# Designing a minibinder for D-ribose pyranase

The target is D-ribose pyranase from Oscillospiraceae.

Target sequence: MLETGLINRPMSDLLVSLGHTDCIAIADAGLPLPVGVPVVDVSLKVNMPTMTDVLEEVLQYFLCERYLLAAELERANPSIYRQTTDLLQKSLGAPEREIINHEDLKRKLSSCKGIIRTGDFHAYSNVLLYAGSSSRFTRECT

Starting binder sequence: SLEAVEEELRELKANFQIHLDEFREKGAEWSPGDRAFGRRMLRAARREIRRLERERRRWRRGEGPPQ

Structure prediction before any mutation:
């Protein structure tokens, strides 16, 4: 079994369970969540942790090849949008960005293998992350 | 600092309003558990807004917390 450096055991277990193309989400405090998808709730209090707090830690153990954000995020919380895209742009997977509307993002949550709930009150601070192949760096970057 | 508190307060109030509007408009469609969670979330945000408002008043009177 692979391990992460995360002390939160359910989050670590979720991350090590992911295969290529599996999806997870990191969700703000207000997002209604679908029935039947495992939830790792790490919320503590208002804005702690934020979505970007969790994203920064997840990206240390998760190779992301593609991610989804709601278009509403940039309009409502431009600083969070920039922090999110900056973190993902610098990540090892150099993932493809996809922007969709918030209602379409919510419809995609049911296909996630797990959802991490945060305490982030910044509206629309939700990201879906798609796992890349671990062998991809060596072969596809040559 | 007073500027940091005022910015945090402005931001939280704006986002609180977005969440409140969604709860009012779409909350009836949510499960009872999601509605209960939504109410708890909104109460927590309102409590934090009031805390920040008290902190802002302290700063304005020169009684802000130490660094």
């Amino acid at each position: 079994m692979l391990e992460t450096g995360l002390i939160n055991r359910p989050m670590s277990d979720l991350l090590v369970s992911l295969g290529h193309t599996d999806c997870i989400a990191i969700a703000d405090a207000g997002l209604p969540l679908p029935v039947g998808v495992p939830v790792v709730d790490v919320s503590l209090k208002v804005n702690m942790p934020t979505m970007t707090d969790v994203l920064e830690e997840v990206l240390q153990y998760f190779l992301c090849e593609r991610y989804l954000l709601a278009a509403e995020l940039e309009r409502a919380n431009p600083s969070i949008y920039r922090q999110t895209t900056d973190l993902l742009q610098k990540s090892l997977g150099a993932p493809e960005r996809e922007i969709i509307n918030h209602e379409d993002l919510k419809r995609k949550l049911s296909s996630c293998k797990g959802i991490i709930r945060t305490g982030d009150f910044h509206a629309y601070s939700n990201v879906l992350l798609y796992a890349g192949s671990s062998s991809r760096f060596t072969r596809e970057c040559t | 600092s007073l500027e940091a508190v005022e910015e945090e307060l402005r931001e939280l109030k704006a986002n609180f309003q977005i969440h409140l509007d969604e709860f009012r408009e779409k909350g009836a469609e949510w499960s009872p558990g999601d509605r209960a969670f939504g109410r708890r979330m909104l109460r927590a945000a309102r409590r934090e807004i009031r805390r920040l408002e008290r902190e802002r008043r302290r700063w304005r009177r020169g009684e802000g917390p130490p660094q």

Every structure and binding outcome here is a prediction drawn from a modeled interface, not a measurement.

## The two binder helices

Problem: Would E11S+A45L be a gain or a loss for binding?

Solution: Neither one, by prediction. Binder Ser11 keeps glutamate's hydrogen bond to target His122 but loses its packing, while Leu45 rests on target Phe121 as alanine does. The parent sequence, meaning the best design so far, stays unchanged.

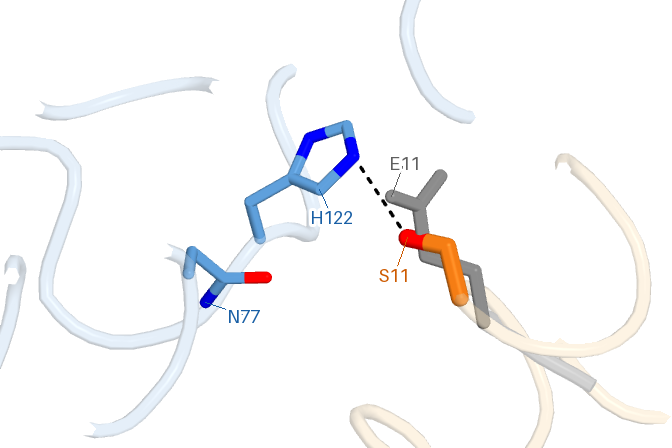
E11S beside target Asn77 and His122, with the old side chain gray, the new one orange and target residues blue. Each close-up shows one of several predicted models, with close polar atoms joined by dashes; the text goes by what most predictions agree on, which may be fewer bonds.

Problem: What does F37W+M41F do to recognition of the target?

Solution: Predicted recognition improves, and this becomes the parent sequence. Binder Trp37 still lies against target Arg117 and adds a hydrogen bond to the Ala29 backbone, which phenylalanine's ring cannot donate. Binder Phe41 reaches target Gly30 as well as Ala29 and Phe121. Either substitution could be responsible.

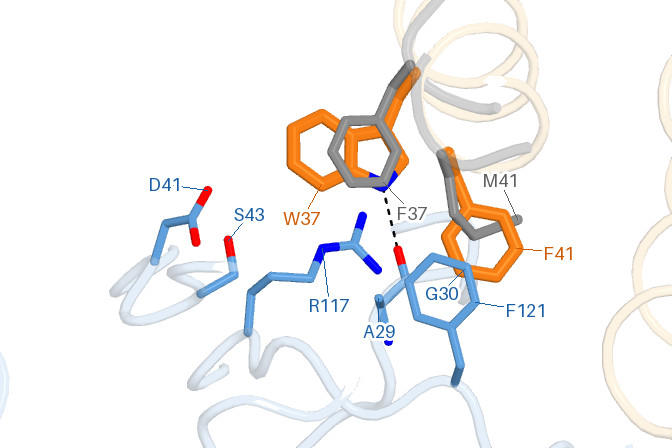
F37W+M41F near target Ala29, Gly30, Arg117 and Phe121.

Problem: How does E11R+D34S+W37F bind compared with the parent sequence?

Solution: About as well, by prediction, so it is set aside. The substitutions give up hydrogen bonds to target His122 and the Leu33 and Ala29 backbones. Binder Phe37 gains packing on target Ala29 and Gly30, which may compensate.

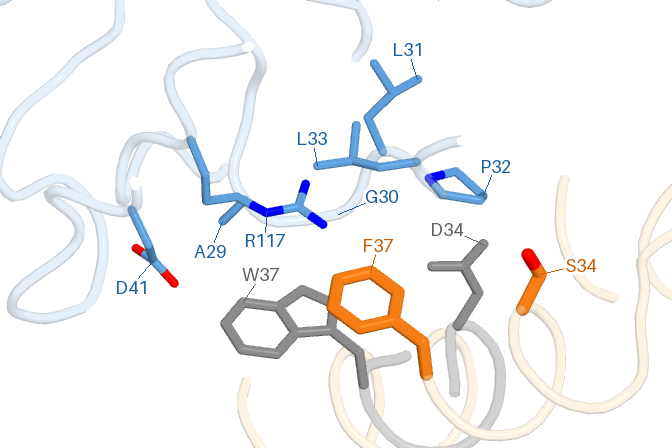
D34S+W37F near target Ala29, Pro32, Leu33 and Arg117.

Problem: How does W30H+W37V change affinity?

Solution: It lowers predicted affinity. The smaller side chains only graze target Pro32 and Arg117, and the bond to Ala29 disappears. One or both sites probably need more reach, and the binder keeps its tryptophans.

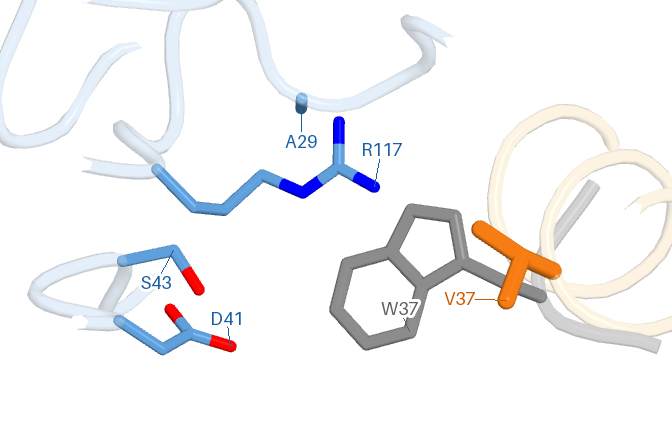
W37V near target Ala29 and Arg117.

## Around target Asn77 and His122

Problem: Would N15W+D34I be a gain or a loss?

Solution: A large predicted loss. In the parent sequence, Asn15 hydrogen-bonds to target Asn77 and the Ala123 backbone, and binder Asp34 to the target's Leu33 backbone. The variant cannot be placed reliably, so blaming those lost bonds is an inference.

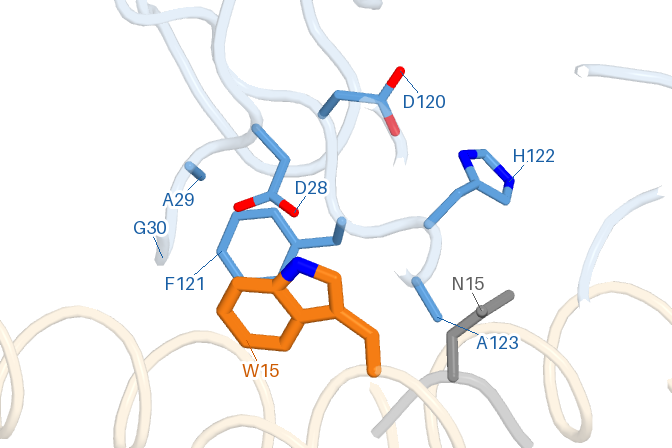
N15W near target Phe121, His122 and Ala123.

Problem: How does E11L+L12Q+N15F affect recognition?

Solution: Predicted recognition suffers greatly. Binder Phe15 packs against target residues 121–123 without asparagine's hydrogen bonds. Although binder Gln12 bonds to target Phe121 and His122, Leu11 offers only packing, the binder shifts, and its His19 loses a bond to the target backbone. The new contacts apparently cannot replace the old arrangement.

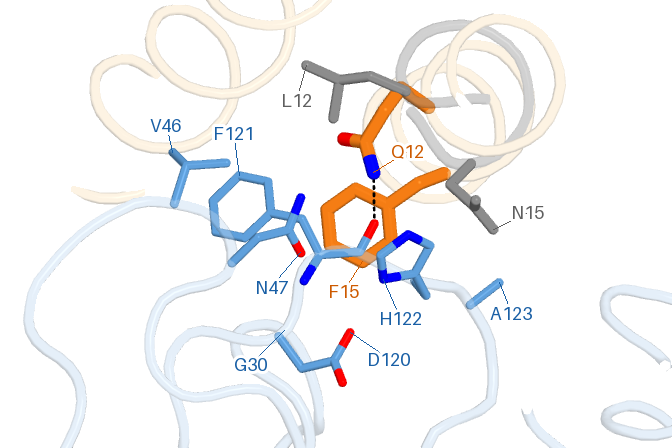
L12Q+N15F near target Val46, Phe121, His122 and Ala123.

## Between the target's Gly30 and Phe121 loops

Problem: How does G38V+A45G bind compared with the parent sequence?

Solution: It is predicted to bind more tightly, and both substitutions carry forward. Binder Val38 meets target Pro32, where glycine has no steady contact, while Gly45 largely lets go of target Phe121. The added nonpolar contact is a plausible cause, though this trial does not isolate it.

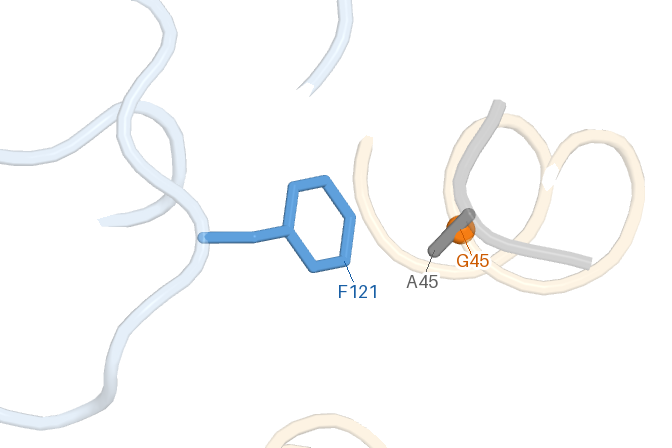
A45G beside target Phe121.

Problem: How does H19F+D34S+F41M change affinity?

Solution: It raises predicted affinity, and all three join the parent sequence. Binder Phe19 trades histidine's bond to the target's Phe121 backbone for packing across Asp28, Gly30 and residues 121–123. Binder Ser34 bonds to the target's Leu33 backbone, while Met41 gives up target Gly30. A less polar residue 19 may suit these loops, but the credit cannot be assigned.

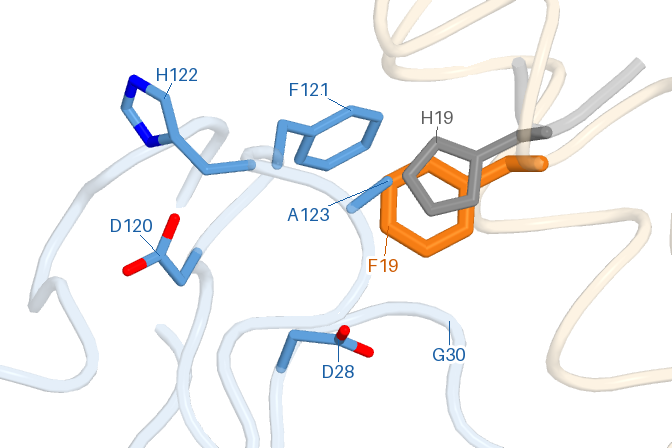
H19F among target Asp28, Gly30, Phe121, His122 and Ala123.

Problem: Would I18L+F19Y be a gain or a loss?

Solution: Neither is predicted, so the parent sequence stands. Binder Tyr19 keeps the ring's packing and adds hydrogen bonds to target Asp28 and the His122 and Ala123 backbones, while binder Leu18 loses target Tyr124. That loss, or the cost of stripping water from the hydroxyl, may offset the bonds.

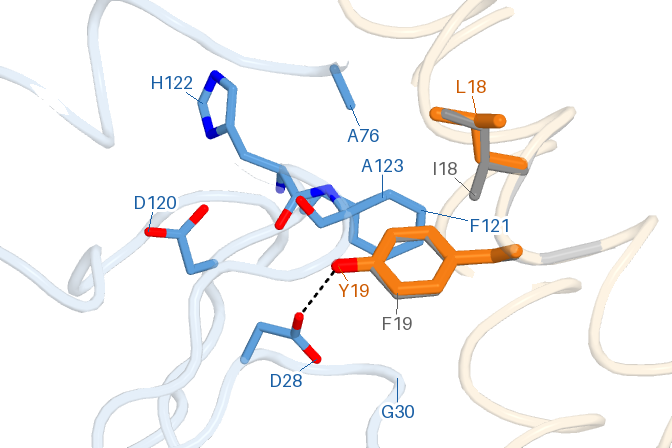
I18L+F19Y near target Asp28, Ala76, His122 and Ala123.

Problem: What does W37H+M41Q do to recognition?

Solution: Predicted recognition looks essentially the same, and neither substitution is kept. Binder His37 preserves the bond to target Ala29 and adds one to Arg117. Binder Gln41 only brushes target Ala29 and Phe121, suggesting that methionine's packing is dispensable or compensated.

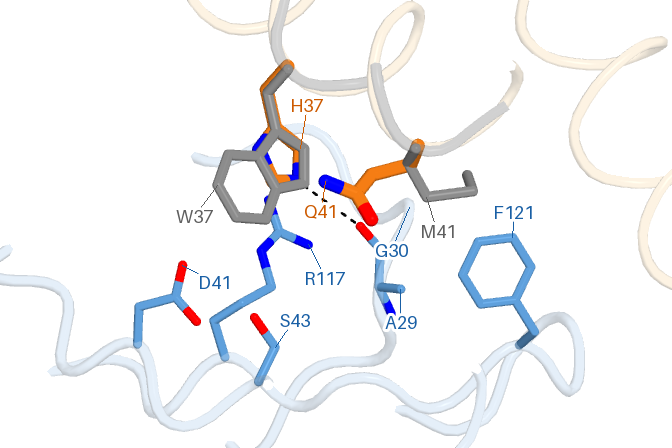
W37H+M41Q near target Ala29, Arg117 and Phe121.

Problem: How does E22H+K26H+G45V bind compared with the parent sequence?

Solution: More weakly, by prediction. Binder His22 exchanges a salt bridge with target Lys106 for a hydrogen bond to Tyr124, and binder His26 loses a faint contact with target Glu103. Binder Val45 settles against target Val46 and Phe121, while binder Leu12 leaves that ring. The missing charge pair or the rearranged packing could be responsible.

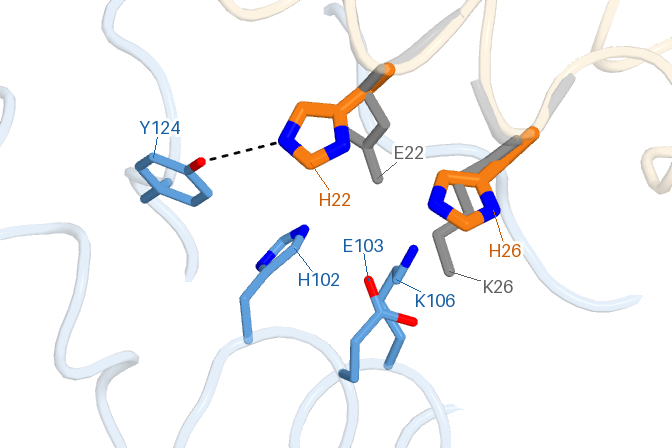
E22H+K26H near target Glu103, Lys106 and Tyr124.

Problem: How does F19L+A44F change affinity?

Solution: Predicted affinity is about unchanged, and the parent sequence stays. Binder Leu19 retains only target Gly30 among the ring's partners, and Phe44, like alanine, hardly reaches target Val46. The contacts do not explain why losing so much packing costs so little.

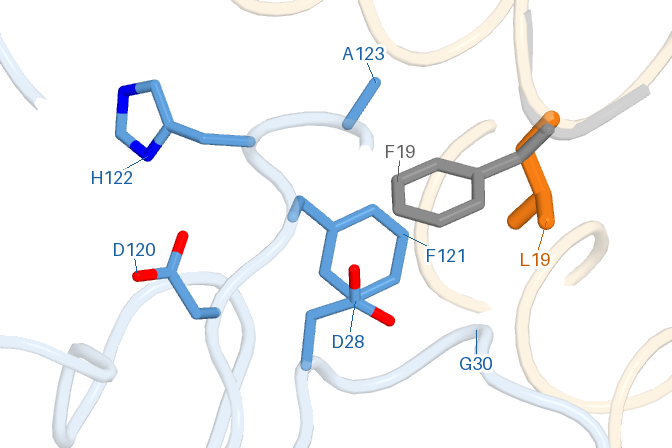
F19L near target Asp28, Gly30 and Phe121.

Problem: Would E11L+M41A be a gain or a loss?

Solution: Neither one, by prediction, and it is not adopted. Binder Leu11 releases target His122, and Ala41 keeps target Ala29 but loses Phe121. Those contacts may matter little, or new packing between binder Val38 and target Gly30 may compensate.

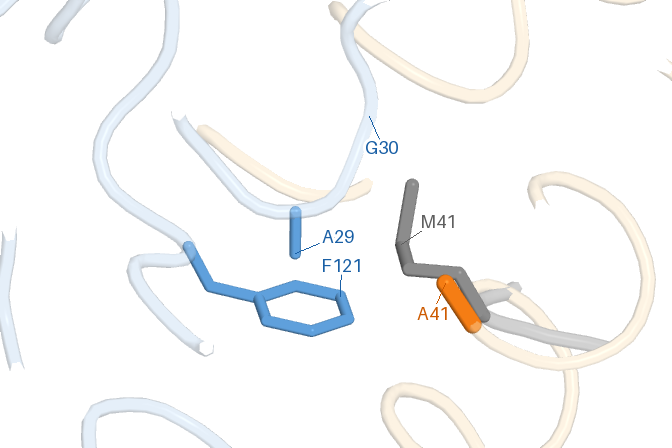
M41A near target Ala29, Gly30 and Phe121.

## Along the binder's first helix

Problem: How does E11D+N15L+S34M affect recognition?

Solution: Predicted recognition suffers severely. The parent side chains hydrogen-bond to target His122, Asn77, Ala123 and Leu33, whereas the variant has no dependable placement. Leucine is close to asparagine in size but lacks its amide, hinting that polarity matters at binder position 15.

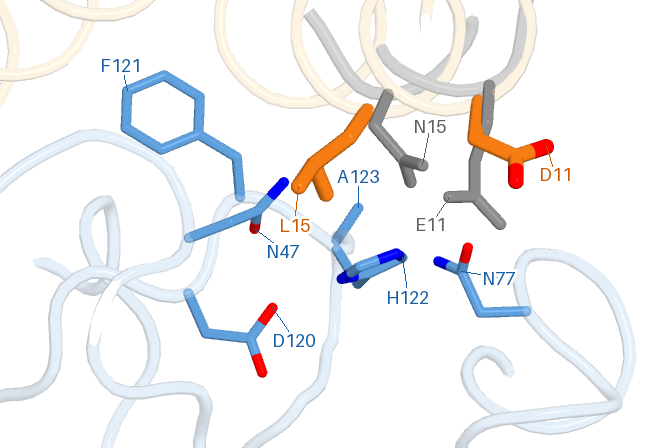
E11D+N15L, laid onto the parent sequence's pose, near target Asn77, His122 and Ala123.

Problem: How does N15S+F19S bind compared with the parent sequence?

Solution: It is predicted to bind far more weakly. Binder Ser15 keeps the bond to the target's Ala123 backbone but loses Asn77, and binder Ser19 makes no lasting contact. Serine is probably too short at one or both positions.

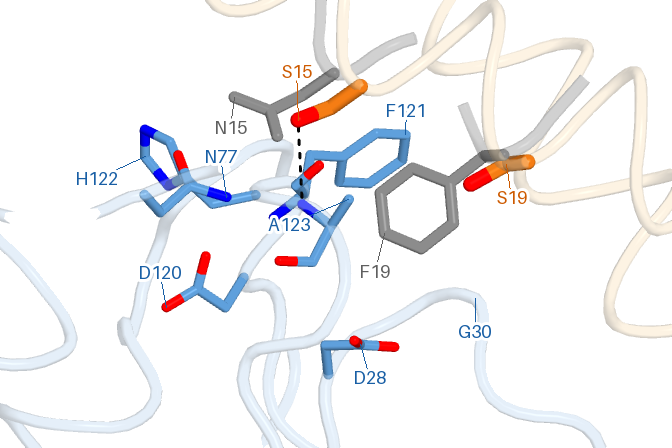
N15S+F19S near target Gly30, Asn77, Phe121 and Ala123.

Problem: How does E11Y+I18L+S34T change affinity?

Solution: It lowers predicted affinity. Binder Tyr11 loses target His122 and Leu18 loses target Tyr124, while Thr34 preserves serine's contacts. Each loss is tolerated in an earlier trial, so their combination may matter, but the cause is uncertain.

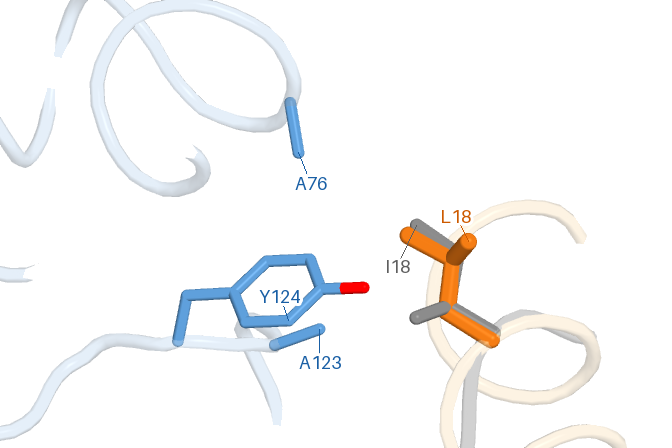
I18L near target Ala76, Ala123 and Tyr124.

Problem: Would E11Q+F19L be a gain or a loss?

Solution: Neither is predicted, and the parent sequence remains. Binder Gln11 merely skims target His122, and Leu19 again holds only target Gly30. A sizeable hydrophobic side chain seems sufficient at binder position 19, even without a ring.

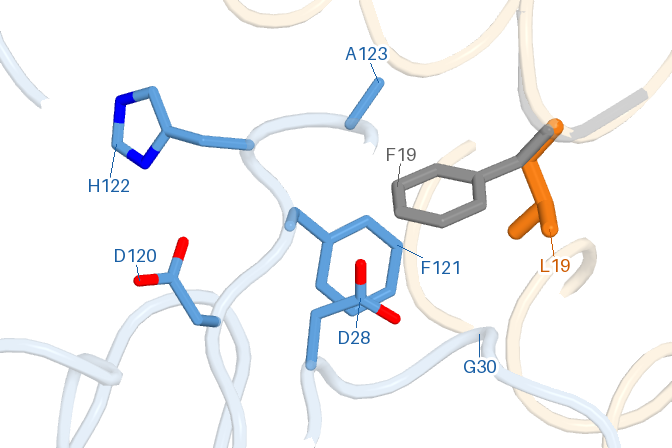
F19L beside target Gly30, Phe121 and Ala123.

Problem: What does N15L+E22N do to recognition?

Solution: Predicted recognition falls sharply. The substitutions remove the amide that bridges target Asn77 and Ala123 and the charge that pairs with Lys106. No trustworthy bound arrangement emerges, so their separate roles remain unresolved.

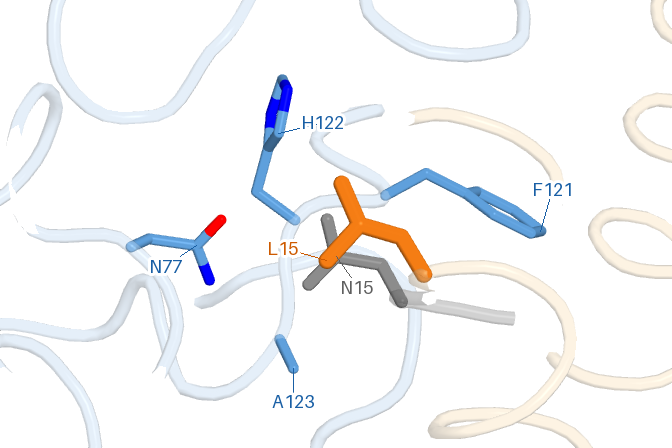
N15L near target Asn77, Phe121, His122 and Ala123.

## The whole interface

The best design comes from the eighth trial and is predicted to bind far better than the start. It carries H19F+D34S+F37W+G38V+A45G, with position 41 back at methionine.

Final binder sequence: SLEAVEEELRELKANFQIFLDEFREKGAEWSPGSRAWVRRMLRAGRREIRRLERERRRWRRGEGPPQ

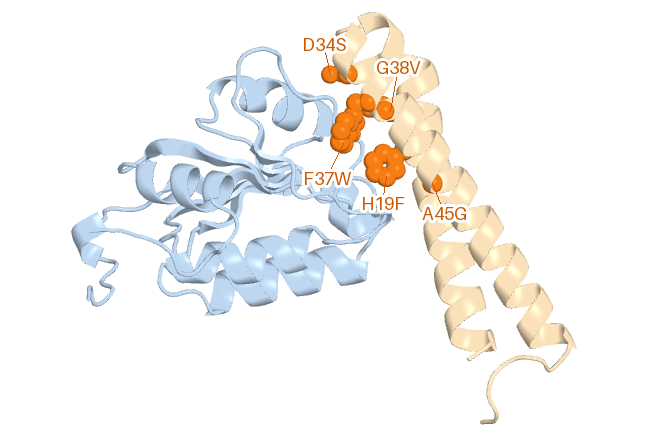
The final complex, with the target pale blue, the binder pale orange and side chains that differ from the start as orange spheres.

What does this target want from a binder? The predictions most consistently favor Asn15, whose amide links target Asn77 to the Ala123 backbone. Every variant replacing it fares far worse, although each also carries other substitutions. At binder position 19, they favor a substantial, mostly hydrophobic side chain against target Gly30, with phenylalanine, tyrosine and leucine all serving.

On the binder's second helix, the favored design has an aromatic residue at 37 beside target Ala29 and Arg117, and valine at 38 against target Pro32. Binder Trp30 on that proline, Ile18 on target Tyr124 and Glu22 opposite target Lys106 also look worth keeping, though the evidence comes from combined substitutions. Binder positions 11 and 41 accept varied chemistry.

The predictions argue against replacing binder Asn15, and they suggest caution about shrinking position 19 to serine, trimming both interface tryptophans together or removing the charge at 22. Extra hydrogen bonds do not necessarily improve predicted binding.